# A minibinder against a GCN5-related N-acetyltransferase

The target was a GCN5-related N-acetyltransferase from Actinomycetes.

Target sequence: MSFSLRPAGPQDIDFLTDMLVEASDWQGVKSGGLPQQDRRVTVLADPKVAGYIDGWLRDGDAGVVAVDSEHRPIGASWTRLFTKDAPAFGFVSPEVPELAIGIVKSWRGKGIGRRLLREVVTMTGLAGYDRLSLSVDVDNPAKQLYASEGFEVIETRPTAVTMLKTL

Starting binder sequence: MRIRRFRWFNFNFLVRDESDNSKTIYIRYRGRKQSDERREELIRVLMRWLGFDDDDDVDVEVEVVSDDDDGDNGEYEFVVRLRR

All structures and effects on binding described here were computed, and none was tested by experiment.

## Helix 1 and strand 1

D36P, in the binder's helix 1, was predicted to be tolerated, with no real gain or loss. Neither aspartate nor proline made lasting contact with the target. Proline often disrupts helices, but showed no cost here. The starting design remained the parent sequence.

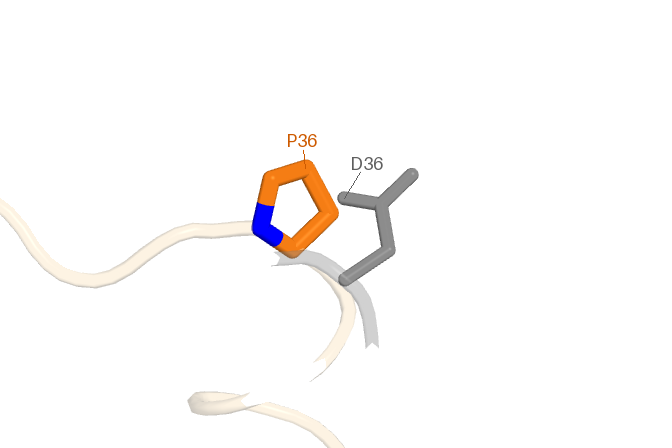
D36P is shown with the old side chain gray and the new one orange; target residues, blue in the close-ups, are too distant to be drawn here. In every panel, a dashed line is a polar contact in that particular model; the description keeps to bonds found in a majority of the models.

F6I and R7Y, made together in strand 1, were computed to be about neutral. Isoleucine kept the contact with target P7, while tyrosine exchanged a salt bridge to target D59 for packing against target P10 and L57. Binder F9 gained a backbone hydrogen bond to target D61 and contacts with target T79 and P97, but binder E41 left target T122. Gains and losses may have cancelled, and neither substitution was kept.

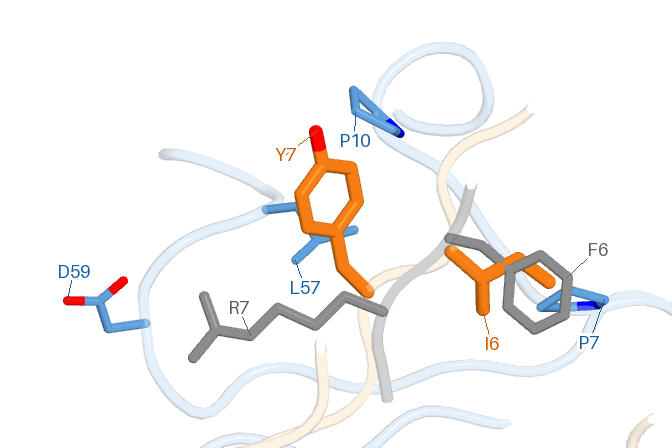
F6I and R7Y are shown with target P7, P10, L57 and D59.

With W49F in helix 1, the modelled interface improved. Tryptophan had rested against target R6, P7 and M123 and hydrogen-bonded to E119. Phenylalanine gave up that bond but touched all of these residues and also target L5 and V64, suggesting that the smaller ring fitted this partly hydrophobic site better.

Binder W8 lost contact with target G63, V64 and V120. However, binder R7 now lay against target L57 and hydrogen-bonded to its backbone, and binder F9 formed the backbone bond with target D61. This variant became the parent sequence.

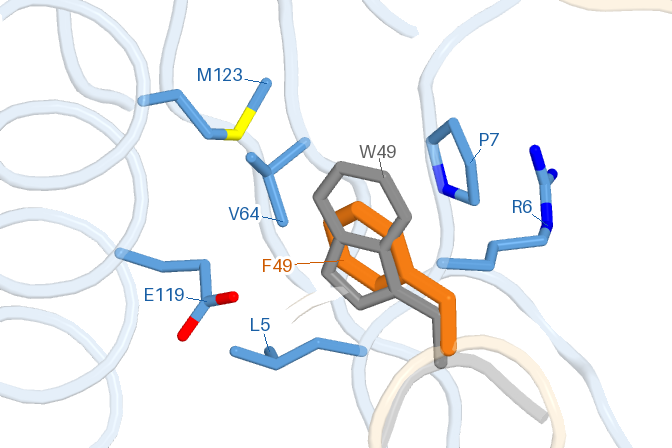
W49F is shown with target L5, R6, P7, V64, E119 and M123.

F6L, in strand 1, was predicted to bind worse and was dropped. Leucine did not maintain phenylalanine's contact with target P7. Binder R7 also lost its hold on target L57, and binder W8 left target A62. Since isoleucine had reached P7 in an earlier variant, side-chain shape may have mattered more than aromaticity.

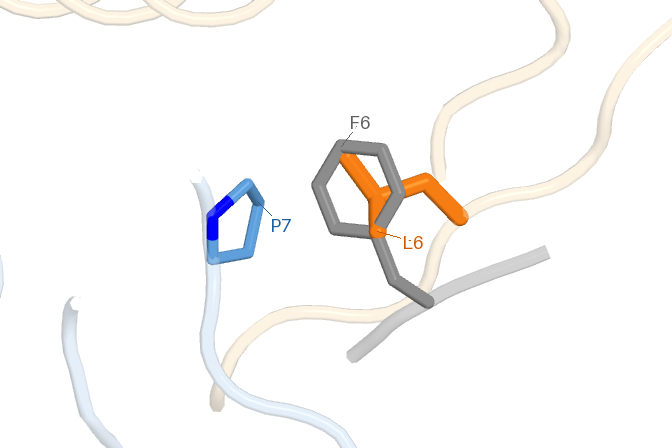
F6L is shown with target P7.

## The face toward the target's helix

The combination of N10I, in the loop after strand 1, and V45K, in helix 1, was computed to be highly unfavorable. Asparagine had only grazed target A127, and valine had lightly brushed target E119, T122, M123 and L126. The variant could not be placed reliably on the target and was discarded. A long, charged lysine may have crowded that helical surface, but the two effects could not be separated.

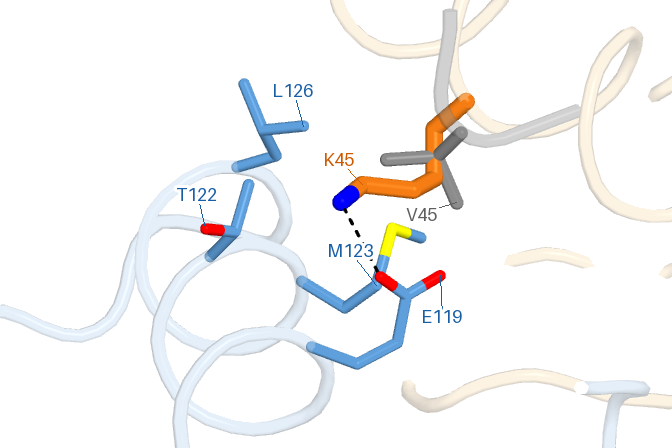
V45K is shown with target E119, T122, M123 and L126.

The modelled interface deteriorated with E41K in helix 1. Glutamate had lain against target T122 and L126, whereas lysine reached only L126. Binder R7's packing against target L57 and binder F9's bond to target D61 also disappeared. Glutamate had no salt bridge here, so a poorer fit beside T122 was one possible cause. The parent sequence kept E41.

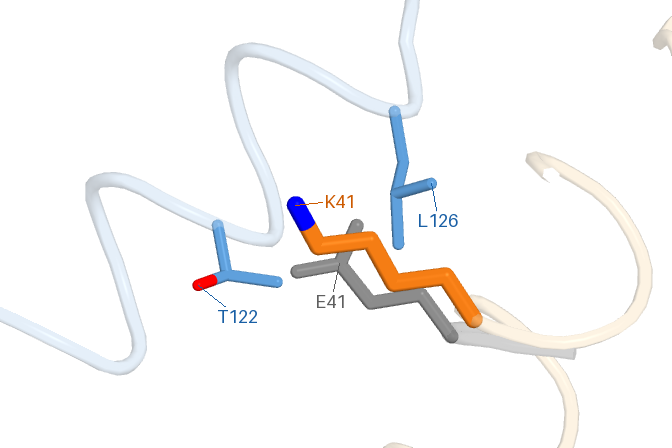
E41K is shown with target T122 and L126.

W8E, in strand 1, was predicted to be severely damaging and was rejected. Tryptophan had spanned target A62 and M123, and with glutamate no dependable binding arrangement emerged. The substitution put a charge where a broad ring had covered nonpolar side chains, probably sacrificing packing and adding a desolvation cost.

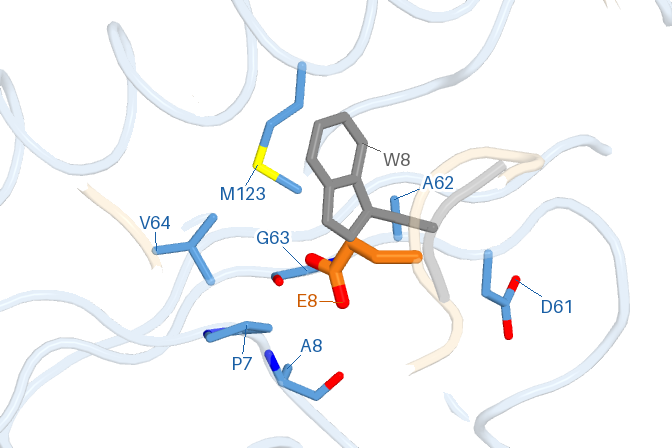
The W8E variant is overlaid on the earlier design's pose, with target P7, A8, D61, A62, G63, V64 and M123.

F11L, in strand 2, was inferior by the score and was not retained. Phenylalanine had covered target L126 and A127, but leucine touched only A127, apparently lacking the ring's reach. Binder N10 gained a hydrogen bond to the backbone of target A127, while the links from binder R7 to target L57 and binder F9 to target D61 were lost.

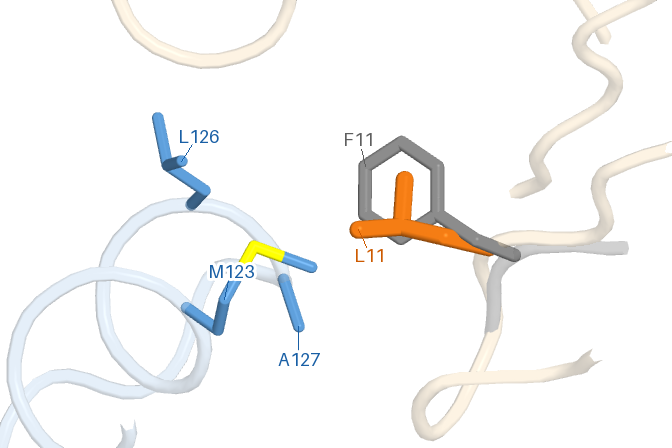
F11L is shown with target M123, L126 and A127.

Pairing F11L with R38L, in helix 1, was computed to be unfavorable. Binder L11 again missed target L126. Binder L38 still touched L126 but could not make arginine's hydrogen bond to the backbone of target G125. As F11L alone had been unfavorable, the result said little against R38L itself. Neither was carried forward.

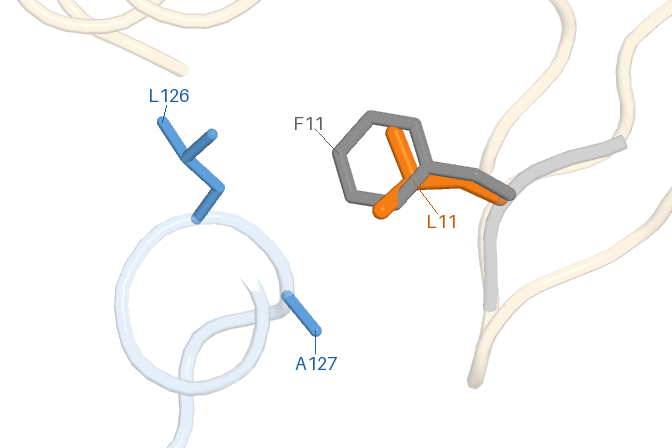
F11L is shown with target L126 and A127.

E41N, in helix 1, was predicted to bind much worse. The shorter, neutral asparagine kept target L126 but lost T122, and binder R38 no longer hydrogen-bonded to target G125. Both replacements for E41 had thus given up T122, suggesting that this contact mattered, though it did not clearly explain the size of this loss. Glutamate stayed.

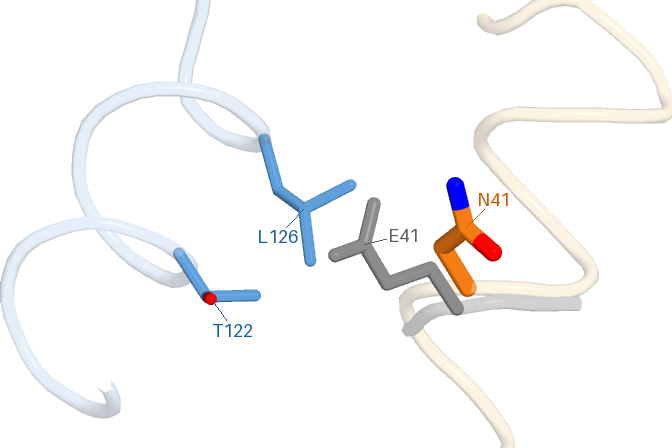
E41N is shown with target T122 and L126.

With F11P and R38L together, the modelled interface deteriorated sharply. The original residues had both touched target L126, with F11 also on target A127 and R38 bonded to target G125, and the variant had no trustworthy docked position. R38L had given a milder loss alongside F11L, which pointed to proline. Lacking an aromatic ring and a backbone NH, it may have disturbed both the packing and strand 2. The pair was discarded.

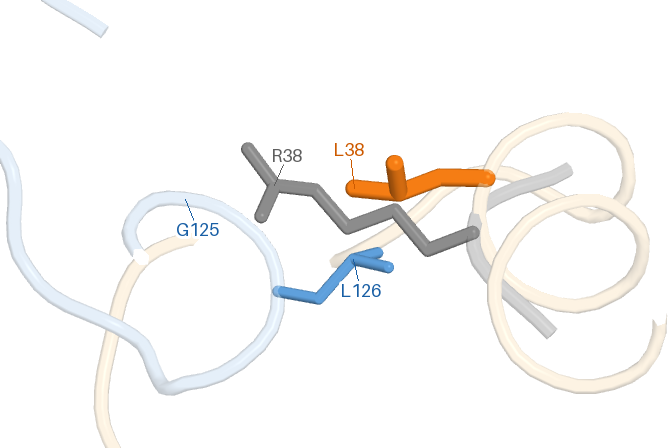
R38L is shown with target G125 and L126.

## Strands away from the contact surface

D67E, in the binder's strand 4, was predicted to be advantageous. Neither residue had a persistent contact with the target, so the contacts did not explain the gain. Glutamate keeps the charge and generally suits strands better than aspartate, making an effect on the binder's own fold conceivable. This variant became the parent sequence, carrying W49F and D67E.

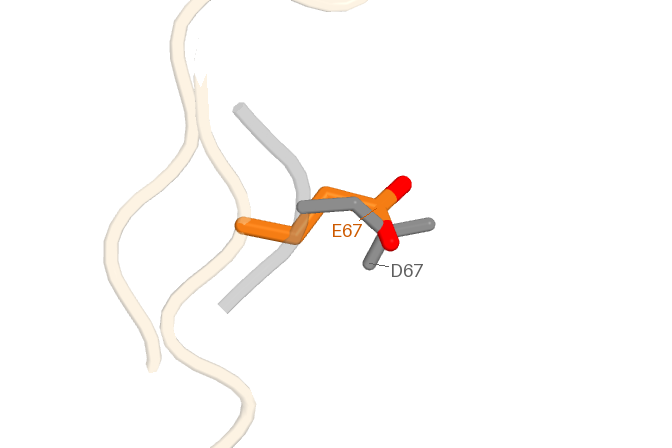
D67E is shown, with no target residue near enough to be drawn.

I25V, in strand 3, was computed to be strongly unfavorable and was dropped. Neither side chain engaged the target, yet binder W8 lost target A62 while gaining L126, and binder F9 lost its bond to target D61. Removing a methylene group may have altered packing within the binder and shifted its contact surface indirectly.

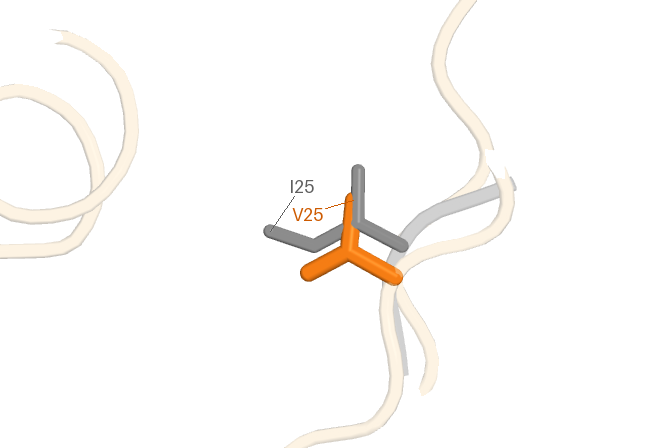
I25V is shown, with no target residue within drawing range.

## The aromatic residues and their neighbors

W8F, in strand 1, was predicted to bind worse. Phenylalanine kept target M123 but lost A62, and the links from binder R7 to target L57 and binder F9 to target D61 went too. Together with W8E, this suggested that the site needed tryptophan's breadth as well as its nonpolar surface. W8 was retained.

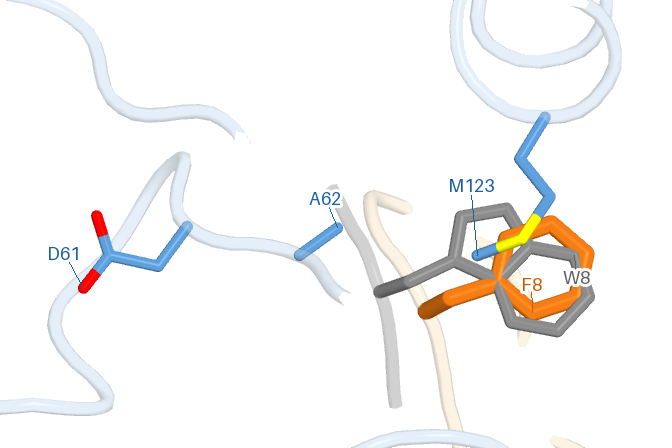
W8F is shown with target D61, A62 and M123.

F11L combined with F49M was far inferior by the score. In strand 2, leucine again lost target L126. In helix 1, methionine kept target P7 and E119 but lost L5, R6, V64 and M123. Binder F9 gained target G60 but lost M123 and the D61 bond, and binder R7 stopped packing against target L57. The loss exceeded that of F11L alone in an earlier parent sequence, hinting that flexible methionine replaced the ring poorly. Both substitutions were rejected.

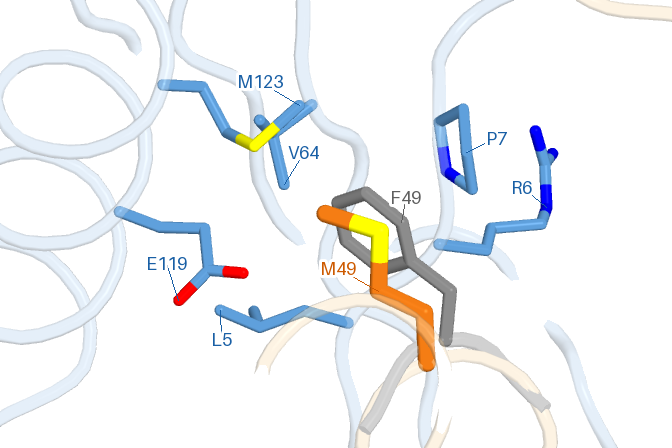
F49M is shown with target L5, R6, P7, V64, E119 and M123.

N10Y and R38D together were computed to be favorable. In the loop, asparagine had touched target A127, whereas tyrosine lay against target D59 and G60, where glycine's exposed backbone could suit a flat ring. In helix 1, aspartate kept target L126 but lost arginine's bond to target G125, so that bond appeared dispensable. Binder W8 also gained target P7. Neither substitution was tried alone, so the gain belonged to the pair, and both entered the parent sequence.

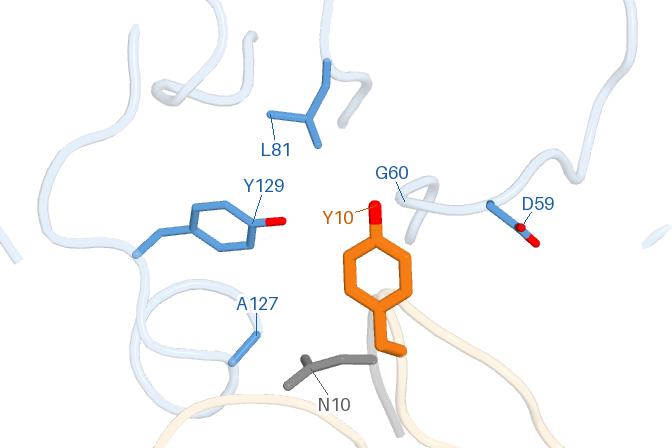
N10Y is shown with target D59, G60, L81, A127 and Y129.

W8F, made in this new parent sequence, was predicted to be very damaging. Tryptophan had bridged target P7, A62 and M123, while phenylalanine held only M123. Binder R7 again lost target L57, and binder F9 its bond to target D61. The penalty was larger than before, perhaps because tryptophan now had the P7 contact to lose as well. The parent sequence was unchanged.

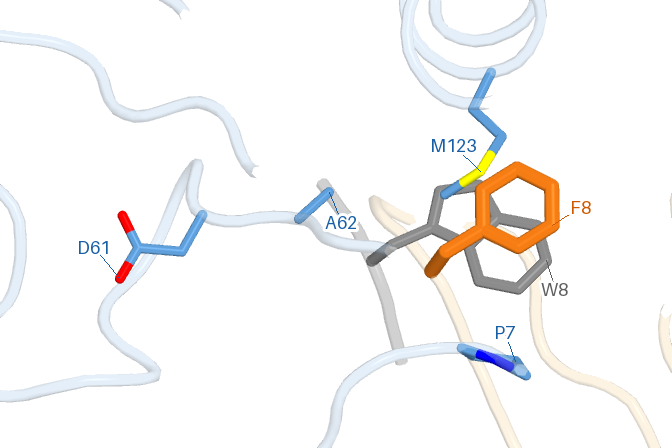
W8F is shown with target P7, D61, A62 and M123.

## The complex as a whole

The best design carried N10Y, R38D, W49F and D67E. It was predicted to bind far better than the starting design, and its interface was modelled with confidence.

Final binder sequence: MRIRRFRWFYFNFLVRDESDNSKTIYIRYRGRKQSDEDREELIRVLMRFLGFDDDDDVDVEVEVVSEDDDGDNGEYEFVVRLRR

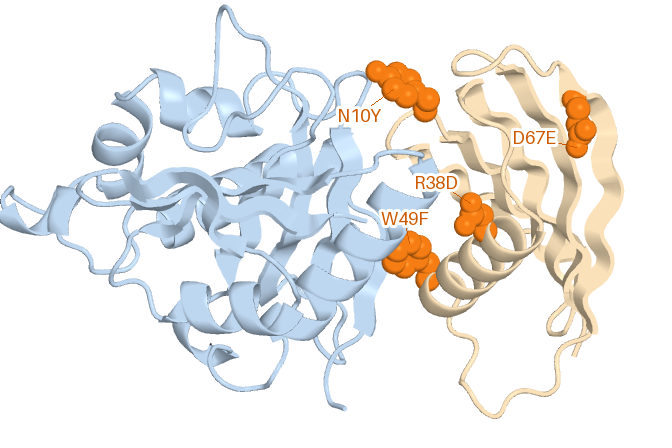
The final complex is shown with the target pale blue, the binder pale orange and the side chains that differ from the start as orange spheres.

The predictions favored aromatic side chains over the target's largely nonpolar strand and helix surfaces. Binder position 8 preferred tryptophan, spanning target P7, A62 and M123. Position 49 preferred the smaller phenylalanine, among target L5, R6, P7, V64, E119 and M123. Binder F11 covered target L126 and A127, and binder F6 met target P7. Binder F9, never substituted, contacted target A62, M123, T124, A127 and Y129. Y10, beside target D59 and G60, was favored together with D38.

Polar contacts accompanied this packing: binder R7 bonded to the backbone of target L57, binder F9 to that of D61 and binder Q34 to that of L126, while binder R48 formed a salt bridge with target E119. The L57 and D61 links often disappeared in poorer variants. Glutamate was preferred at binder position 41, against target T122 and L126.

The predictions argued against a charge or a smaller ring at binder position 8, leucine at 6 or 11, and lysine or asparagine at 41. Proline at 11, methionine at 49, and isoleucine at 10 with lysine at 45 were disfavored only in combinations. Away from the target, the models favored keeping I25 and using glutamate at 67, so even conservative changes there deserve checking.